The target was a Brix domain-containing protein from Thermoprotei, possibly a single domain of it.

Target sequence: MRLIITTSRHTNPRVRSFVKELANSLGNSIKVNRGKMDVSDLHLYARSLNASRVIIVGRGAYGNPGRITFLDTTREEPRYYPLILRLSGVSLGRDRGLKTIPAKIPTPIVISDPDPETVEFGQELATAFNRPFFEEVDKGLVGEYEKVLIIEKVRTKRVKFVIKFVNRNFKLVGPRIFIRDVILKELPLTRHV

Starting minibinder sequence: MEEIKEIIEILIKILDEFQQTLQEVYLKLRKNGKLTKEEKKAYNKEMFIFHKMMKDLINLINE

The predicted pose of the binder on its target:
């Protein structure tokens, strides 16, 4: 269940800050500086750390995080997981004066209002992050974890879902992620993001 | 002891691989409309118990 969280090769301080907050919020995760590593290098590095995924955050409009892609590192050969998230943006905890404390326990994914589209997204996201998925928020469940990832469906032109991280008291303890598009497509290994 | 910690880490990895397979099978069945409300509820209950066990193992190696 260990994750590596990193950036695309073309990055900036705001994307790196989001990667740090995301790693701290997902639990059992390591932020890694991208440097010169290509996909093969990332895969080998993930294998050496027994990580199951590499999460790659790309730059979008105005230097904000704009894209999340997933590398499956559970096999000998690298493969992109067939999920691409296009973001409208993020809201960093640090912009609200929040220090995002690292979770050690893998953060489960739960749904605020279960409907078929949101459940499908939650299942795909849980598989891509390699995280537990629960279709309902339960007080006993939330009490067992340091943090919980909540998916909320939103009715705007530019945001389909909001992802947020809460603690046992349902207070925000990490970034918010504004999902514009969910694309179920496998990138070819020749695509170096 | 470090030896026990290494054994627990291997167990966590095996259980993680098993859990990934179960979630993939569940997702396929759910997309195809092949699960009843009771089966979905039973799956969520069993997976909660399973992840609670995984959580306890992770805490154990952090002691």
């Amino acid at each position: 269940m260990r994750l590596i969280i990193t950036t695309s090769r073309h990055t900036n301080p705001r994307v790196r800050s989001f990667v740090k907050e995301l790693a701290n919020s997902l639990g059992n995760s390591i932020k890694v500086n991208r440097g010169k590593m290509d996909v093969s290098d990332l895969h080998l590095y993930a294998r050496s750390l027994n990580a199951s995924r590499v999460i790659i955050v790309g730059r979008g409009a105005y230097g904000n995080p704009g894209r999340i892609t997933f590398l499956d590192t559970t096999r000998e050969e690298p493969r992109y997981y067939p999920l691409i998230l296009r973001l409208s943006g993020v809201s960093l905890g640090r912009d609200r004066g929040l220090k995002t404390i690292p979770a050690k326990i893998p953060t489960p994914i739960v749904i605020s209002d279960p409907d078929p589209e949101t459940v499908e997204f939650g299942q795909e996201l849980a598989t891509a992050f390699n995280r537990p998925f629960f279709e309902e928020v339960d007080k006993g469940l939330v009490g067992e974890y340091e943090k919980v990832l909540i998916i909320e469906k939103v009715r705007t032109k530019r945001v389909k879902f909001v992802i947020k991280f809460v603690n046992r008291n349902f207070k925000l303890v990490g970034p918010r992620i504004f999902i514009r598009d969910v694309i179920l497509k496998e990138l070819p290994l020749t695509r170096h993001v | 002891m470090e030896e026990i910690k290494e054994i627990i880490e291997i167990l966590i990895k095996i259980l993680d691989e098993f859990q990934q397979t179960l979630q993939e099978v569940y997702l396929k069945l759910r997309k195809n409309g092949k699960l009843t409300k009771e089966e979905k509820k039973a799956y969520n209950k069993e997976m909660f118990i399973f992840h609670k066990m995984m959580k306890d193992l992770i805490n154990l190696i952090n002691e």

All structures and outcomes here were predicted by computation, and none was measured experimentally.

Introduced into the binder in round 1, p.Asp16Glu gave a predicted affinity that was compromised relative to the template, meaning the best design so far. Asp16, in helix 1, had hydrogen-bonded to the target's Met1 backbone and Asn130. The variant could not be placed reliably, so it could only be inferred that the longer side chain fitted this site poorly. The template was kept.

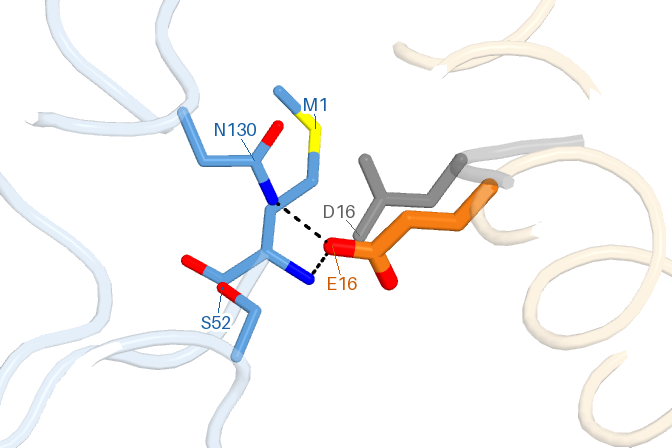
Binder p.Asp16Glu near target Met1, Ser52 and Asn130, with the old side chain in gray, the new one in orange and target residues in blue. The close-ups each come from a single predicted structure, whose polar contacts are dashed; the text counts only contacts that most of the models share.

In round 2, it seemed that p.Tyr26Lys left predicted affinity lower. Tyr26, in helix 1, had only grazed the target's Gln123, and the variant yielded no trustworthy model of the complex. So faint a contact did not explain the loss, and tyrosine stayed.

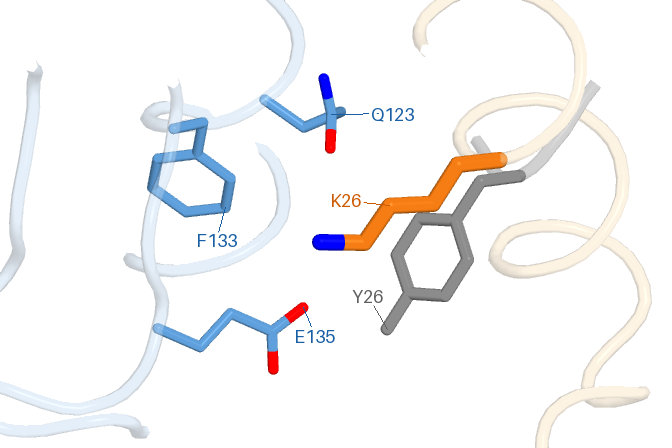
Binder p.Tyr26Lys with target Gln123, Phe133 and Glu135.

The p.Gln20Tyr variant of round 3, modelled with the target, was seemingly a weaker binder. Gln20, in helix 1, had hydrogen-bonded to the target's Arg53 and rested against Asn130. Its replacement left the binding mode uncertain, perhaps because a rigid ring suited this polar spot less than a flexible amide. The mutation was dropped.

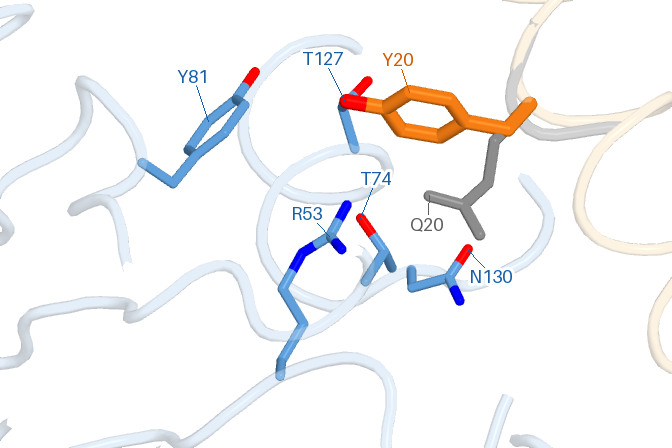
Binder p.Gln20Tyr with target Arg53, Thr74, Tyr81, Thr127 and Asn130.

In round 4, p.Lys52Asn gave a predicted affinity that was essentially conserved. Lys52, in helix 2, had formed a salt bridge with the target's Glu144, whereas the shorter, neutral asparagine merely brushed Glu144 and Tyr145. The bridge thus looked dispensable, possibly because the binder's Lys55 also paired with Glu144. The template was unchanged.

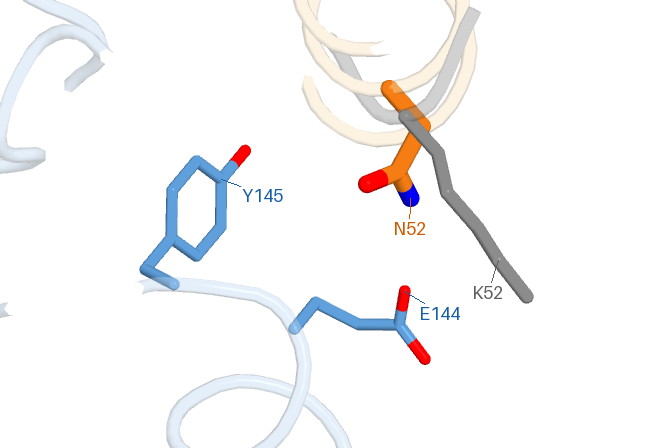
Binder p.Lys52Asn with target Glu144 and Tyr145.

Round 5 suggested that p.Asp16Tyr left computed affinity lower. As with glutamate, no dependable placement emerged. Both replacements were larger than aspartate and may have disturbed its hydrogen bonds to the target's Met1 and Asn130. Asp16 was retained.

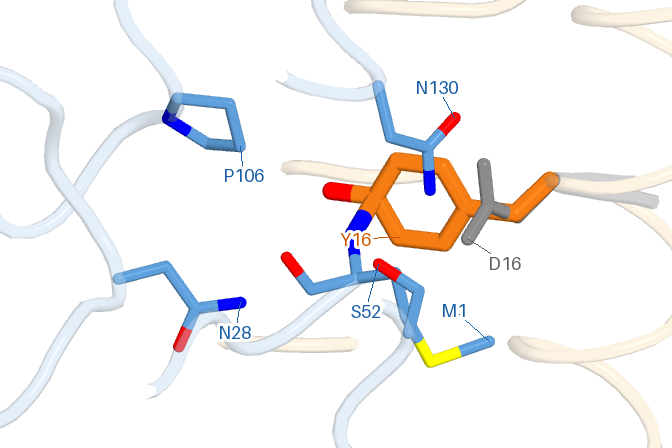
Binder p.Asp16Tyr with target Met1, Asn28, Ser52, Pro106 and Asn130.

Modelled in round 6, the p.Gln19Phe variant was seemingly little different as a binder. Gln19, in helix 1, had scarcely reached the target's Asn130, while the phenylalanine lay against Met1, Asn130, Arg131 and Pro132. The binder's Gln23 also gained hydrogen bonds to the backbone of target Ala126 and Arg131. The added contacts brought no evident benefit, and the mutation was not adopted.

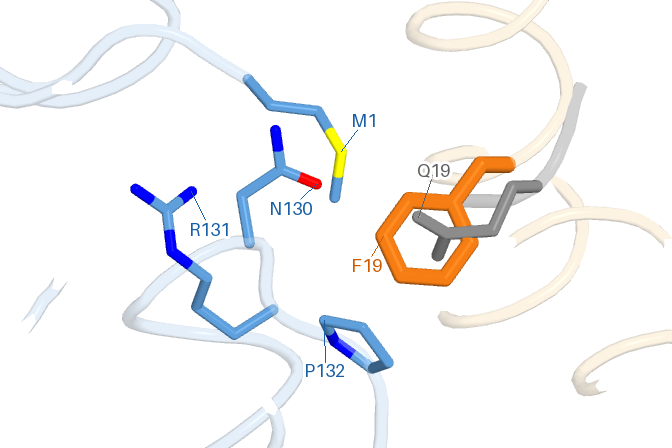
Binder p.Gln19Phe with target Met1, Asn130, Arg131 and Pro132.

Introduced in round 7, p.Phe48Ile gave a predicted affinity that was greatly improved. Phe48, in helix 2, had leaned on the target's Phe134 and Leu141. Isoleucine kept Leu141 and met Glu144 and Tyr145 as the binder shifted position. In helix 1, Gln23 engaged the target's Arg131 backbone and Pro132, while Asp16 and Gln20 lost their hydrogen bonds to target Asn130 and Arg53, respectively. A smaller hydrophobic side chain plausibly let both helices settle more comfortably. This variant became the template.

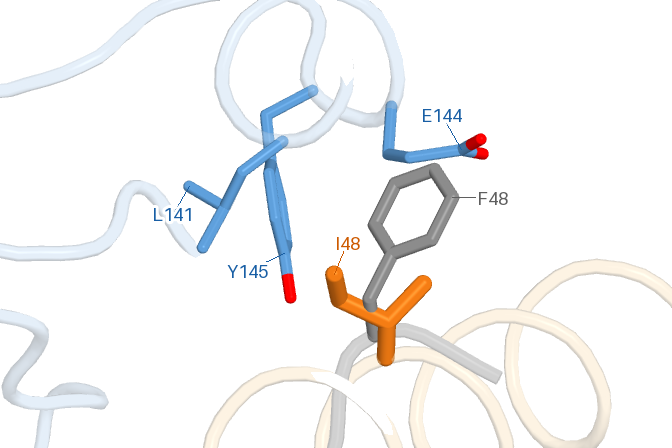
Binder p.Phe48Ile with target Leu141, Glu144 and Tyr145, the old binder superimposed on the new pose.

In round 8, it seemed that p.Gln19Glu and p.Lys55Glu together left predicted affinity much lower. Position 19 lost its contact with the target's Met1, while position 55, in helix 2, still touched Ile105. The binder's Lys52 and Met54 lost their packing against target Glu144 and Met1, respectively. Added negative charge near Glu144 may have been repulsive, but neither mutation could be blamed individually. Both were discarded.

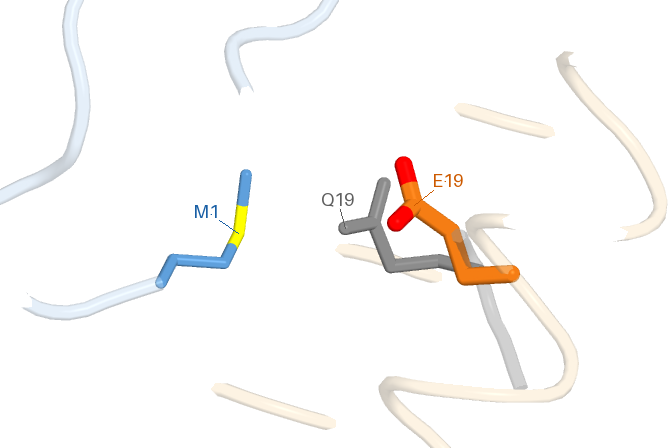
Binder p.Gln19Glu with target Met1.

The p.Gln23Thr variant of round 9, modelled in the complex, was seemingly a far stronger binder. Gln23, in helix 1, had hydrogen-bonded to the backbone of the target's Arg131 and Phe133, and threonine kept only the contact with Pro132. However, the binder's Tyr26 now lay against target Phe133 and hydrogen-bonded to Glu135, and Gln20 reached Met1 as other binder residues drew away from it. The shorter side chain may have let helix 1 fit this loop more snugly, outweighing the lost bonds. Thr23 joined the template.

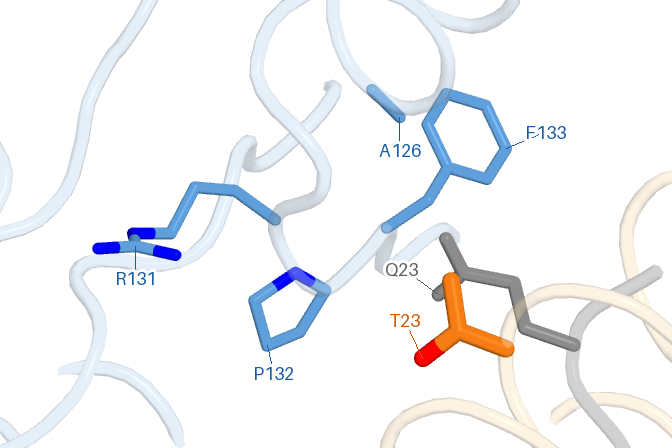
Binder p.Gln23Thr with target Ala126, Arg131, Pro132 and Phe133.

Introduced together in round 10, p.Leu27Ile and p.Lys37Pro gave a predicted affinity that was compromised. In helix 1, Ile27 touched the target's Gln123 and Phe133 just as leucine had. In helix 2, Pro37 lost the lysine's contact with target Glu136, although the binder's Lys40 gained a salt bridge there. The lost contact or altered helix geometry might have mattered, but the two effects could not be separated. Neither mutation was kept.

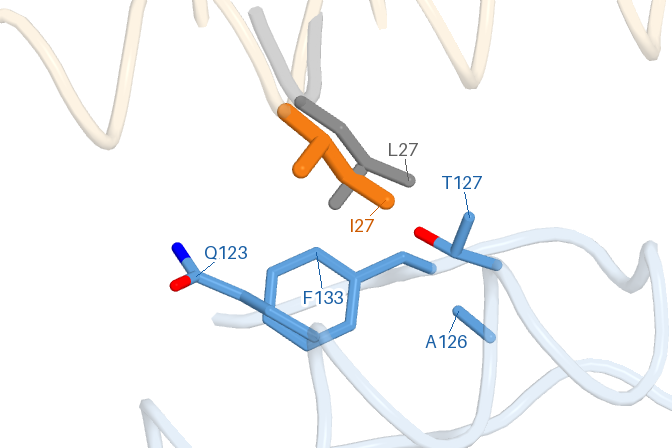
Binder p.Leu27Ile with target Gln123, Ala126, Thr127 and Phe133.

Round 11 suggested that p.Tyr26Lys, now made in the current template, left computed affinity much lower. Lysine formed a salt bridge with the target's Glu135, replacing the tyrosine's hydrogen bond, but gave up the contact with Phe133. The binder shifted, and its Thr23 and Leu27 parted from target Pro132 and Phe133, respectively. Taken with round 2, this implied that the ring helped seat helix 1 in a way a charge could not. Tyr26 stayed.

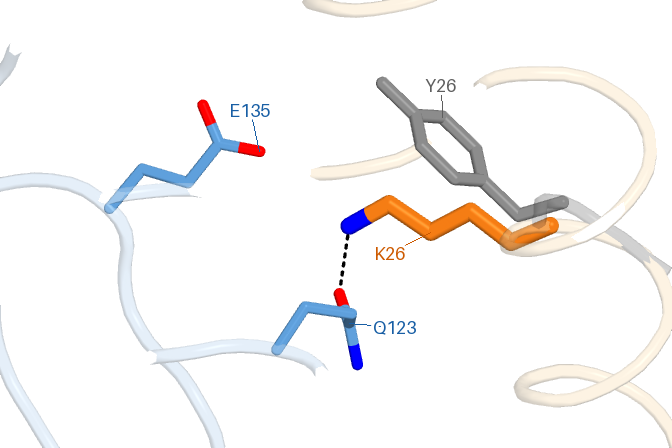
Binder p.Tyr26Lys with target Gln123 and Glu135, the old binder superimposed on the new pose.

Modelled in round 12, the p.Asp16Val variant was seemingly a much weaker binder. Valine touched the target's Met1 but could not reproduce the aspartate's hydrogen bond to its backbone. The binder moved, and its Lys37 and Lys40 lost packing against target Glu136 and Glu135, respectively, though Lys55 gained a salt bridge with Glu144. Small size alone appeared insufficient at position 16, and the template stood.

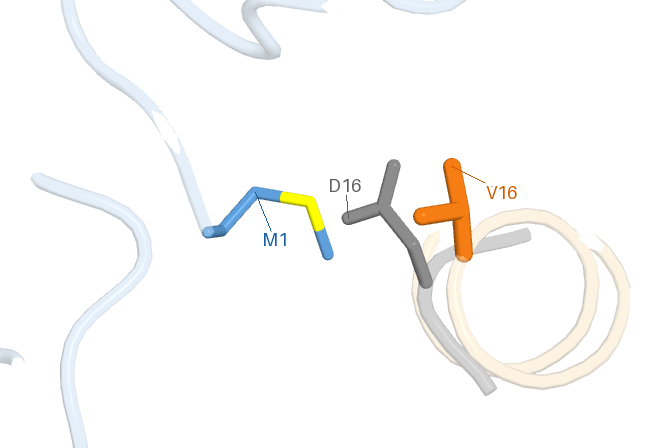
Binder p.Asp16Val with target Met1, the old binder superimposed on the new pose.

In round 13, p.Asp16Phe gave a predicted affinity that was severely compromised. The ring rested on the target's Pro106, and the hydrogen bond to Met1 was gone. The binder's Lys37 and Lys40 left target Glu136, and its Asn44 lost a hydrogen bond to the Glu135 backbone. The glutamate, tyrosine, valine and phenylalanine results together suggested a need for both short reach and a hydrogen-bond acceptor. Aspartate was again retained.

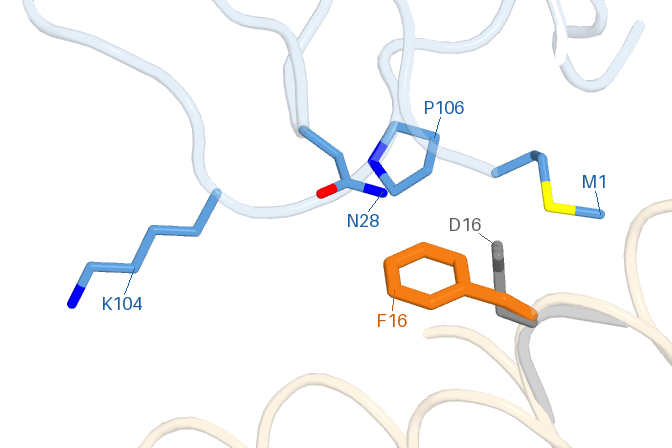
Binder p.Asp16Phe with target Met1, Asn28, Lys104 and Pro106.

In round 14, it seemed that p.His51Asn and p.Lys52Arg, both in helix 2, left predicted affinity higher. His51 had touched the target's Pro132 and hydrogen-bonded to Tyr145, whereas asparagine stayed against Tyr145 and bonded to the Glu144 backbone. Arg52 preserved the salt bridge with Glu144. The binder's Met54 and Lys55 gained packing against target Ile105, while its Asn59 lost a hydrogen bond to Lys104. A better fit around Glu144 was a plausible cause, though neither mutation could be credited alone. Both entered the template.

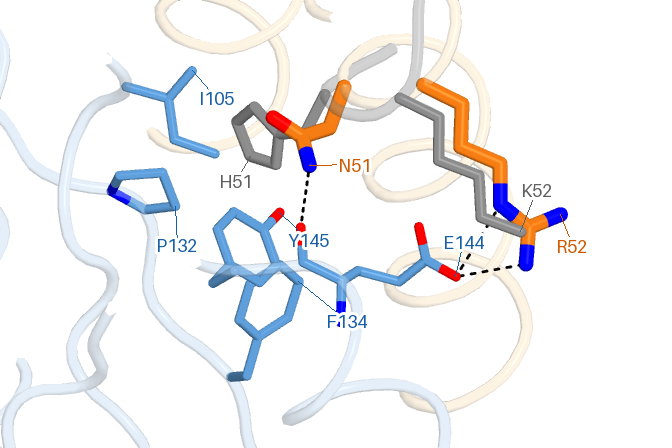
Binder p.His51Asn and p.Lys52Arg with target Ile105, Pro132, Phe134, Glu144 and Tyr145.

The p.Met47Ile variant of round 15, modelled with the target, was seemingly a far weaker binder. Both side chains, in helix 2, contacted the target's Pro132 and Phe134. With isoleucine, however, the binder's Thr23 lost target Pro132, and its Lys37 and Lys40 lost Glu136. The stiff, branched side chain may have held the binder off this loop where flexible methionine could adapt. Met47 was kept.

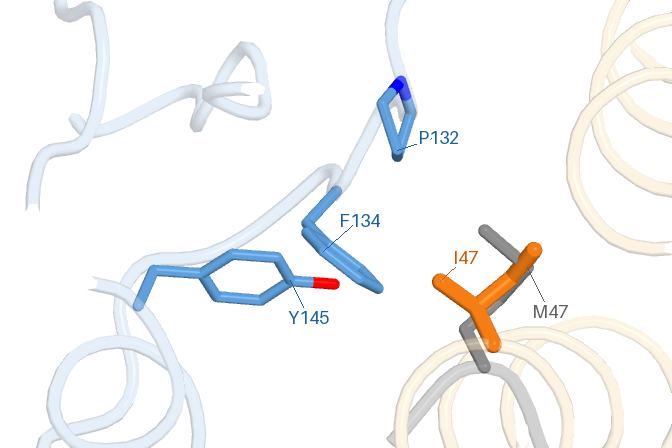
Binder p.Met47Ile with target Pro132, Phe134 and Tyr145.

The best design came from round 14 and carried p.Gln23Thr, p.Phe48Ile, p.His51Asn and p.Lys52Arg. Its interface was modelled with confidence, and it was predicted to bind far better than the starting design.

Final minibinder sequence: MEEIKEIIEILIKILDEFQQTLTEVYLKLRKNGKLTKEEKKAYNKEMIIFNRMMKDLINLINE

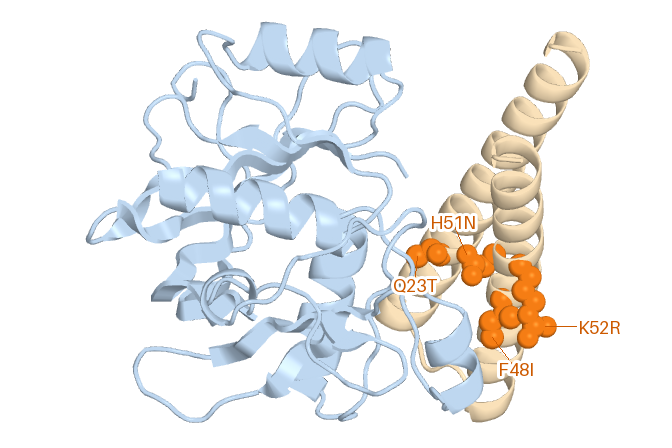
The whole final complex, with the target in pale blue, the binder in pale orange and the side chains that differ from the start as orange spheres.

Overall, the predictions favored a binder fitted closely around the target's loop from Pro132 to Glu136. On helix 1, this meant a short acceptor, Asp16, for the target's Met1 backbone, a flexible amide at position 20, a compact Thr23 against Pro132, and aromatic Tyr26 with Leu27 against Phe133. On helix 2, it meant a pliable Met47 over the target's Pro132 and Phe134, and a medium-sized hydrophobic Ile48 against Leu141. The binder's Tyr43 and Asn44, never varied, hydrogen-bonded to the loop's backbone.

Around this core, the favored design paired binder Lys31 with target Glu124, Arg30 and Lys40 with Glu135, and Arg52 and Lys55 with Glu144, whose backbone also bonded to binder Asn51. The predictions argued against enlarging Asp16 or making it nonpolar, tyrosine at 20, lysine at 26, isoleucine at 47, glutamates at 19 and 55 together, and Ile27 combined with Pro37. Extra contacts or a new salt bridge did not ensure a predicted gain, and the largest gains came from smaller side chains at binder positions 23 and 48.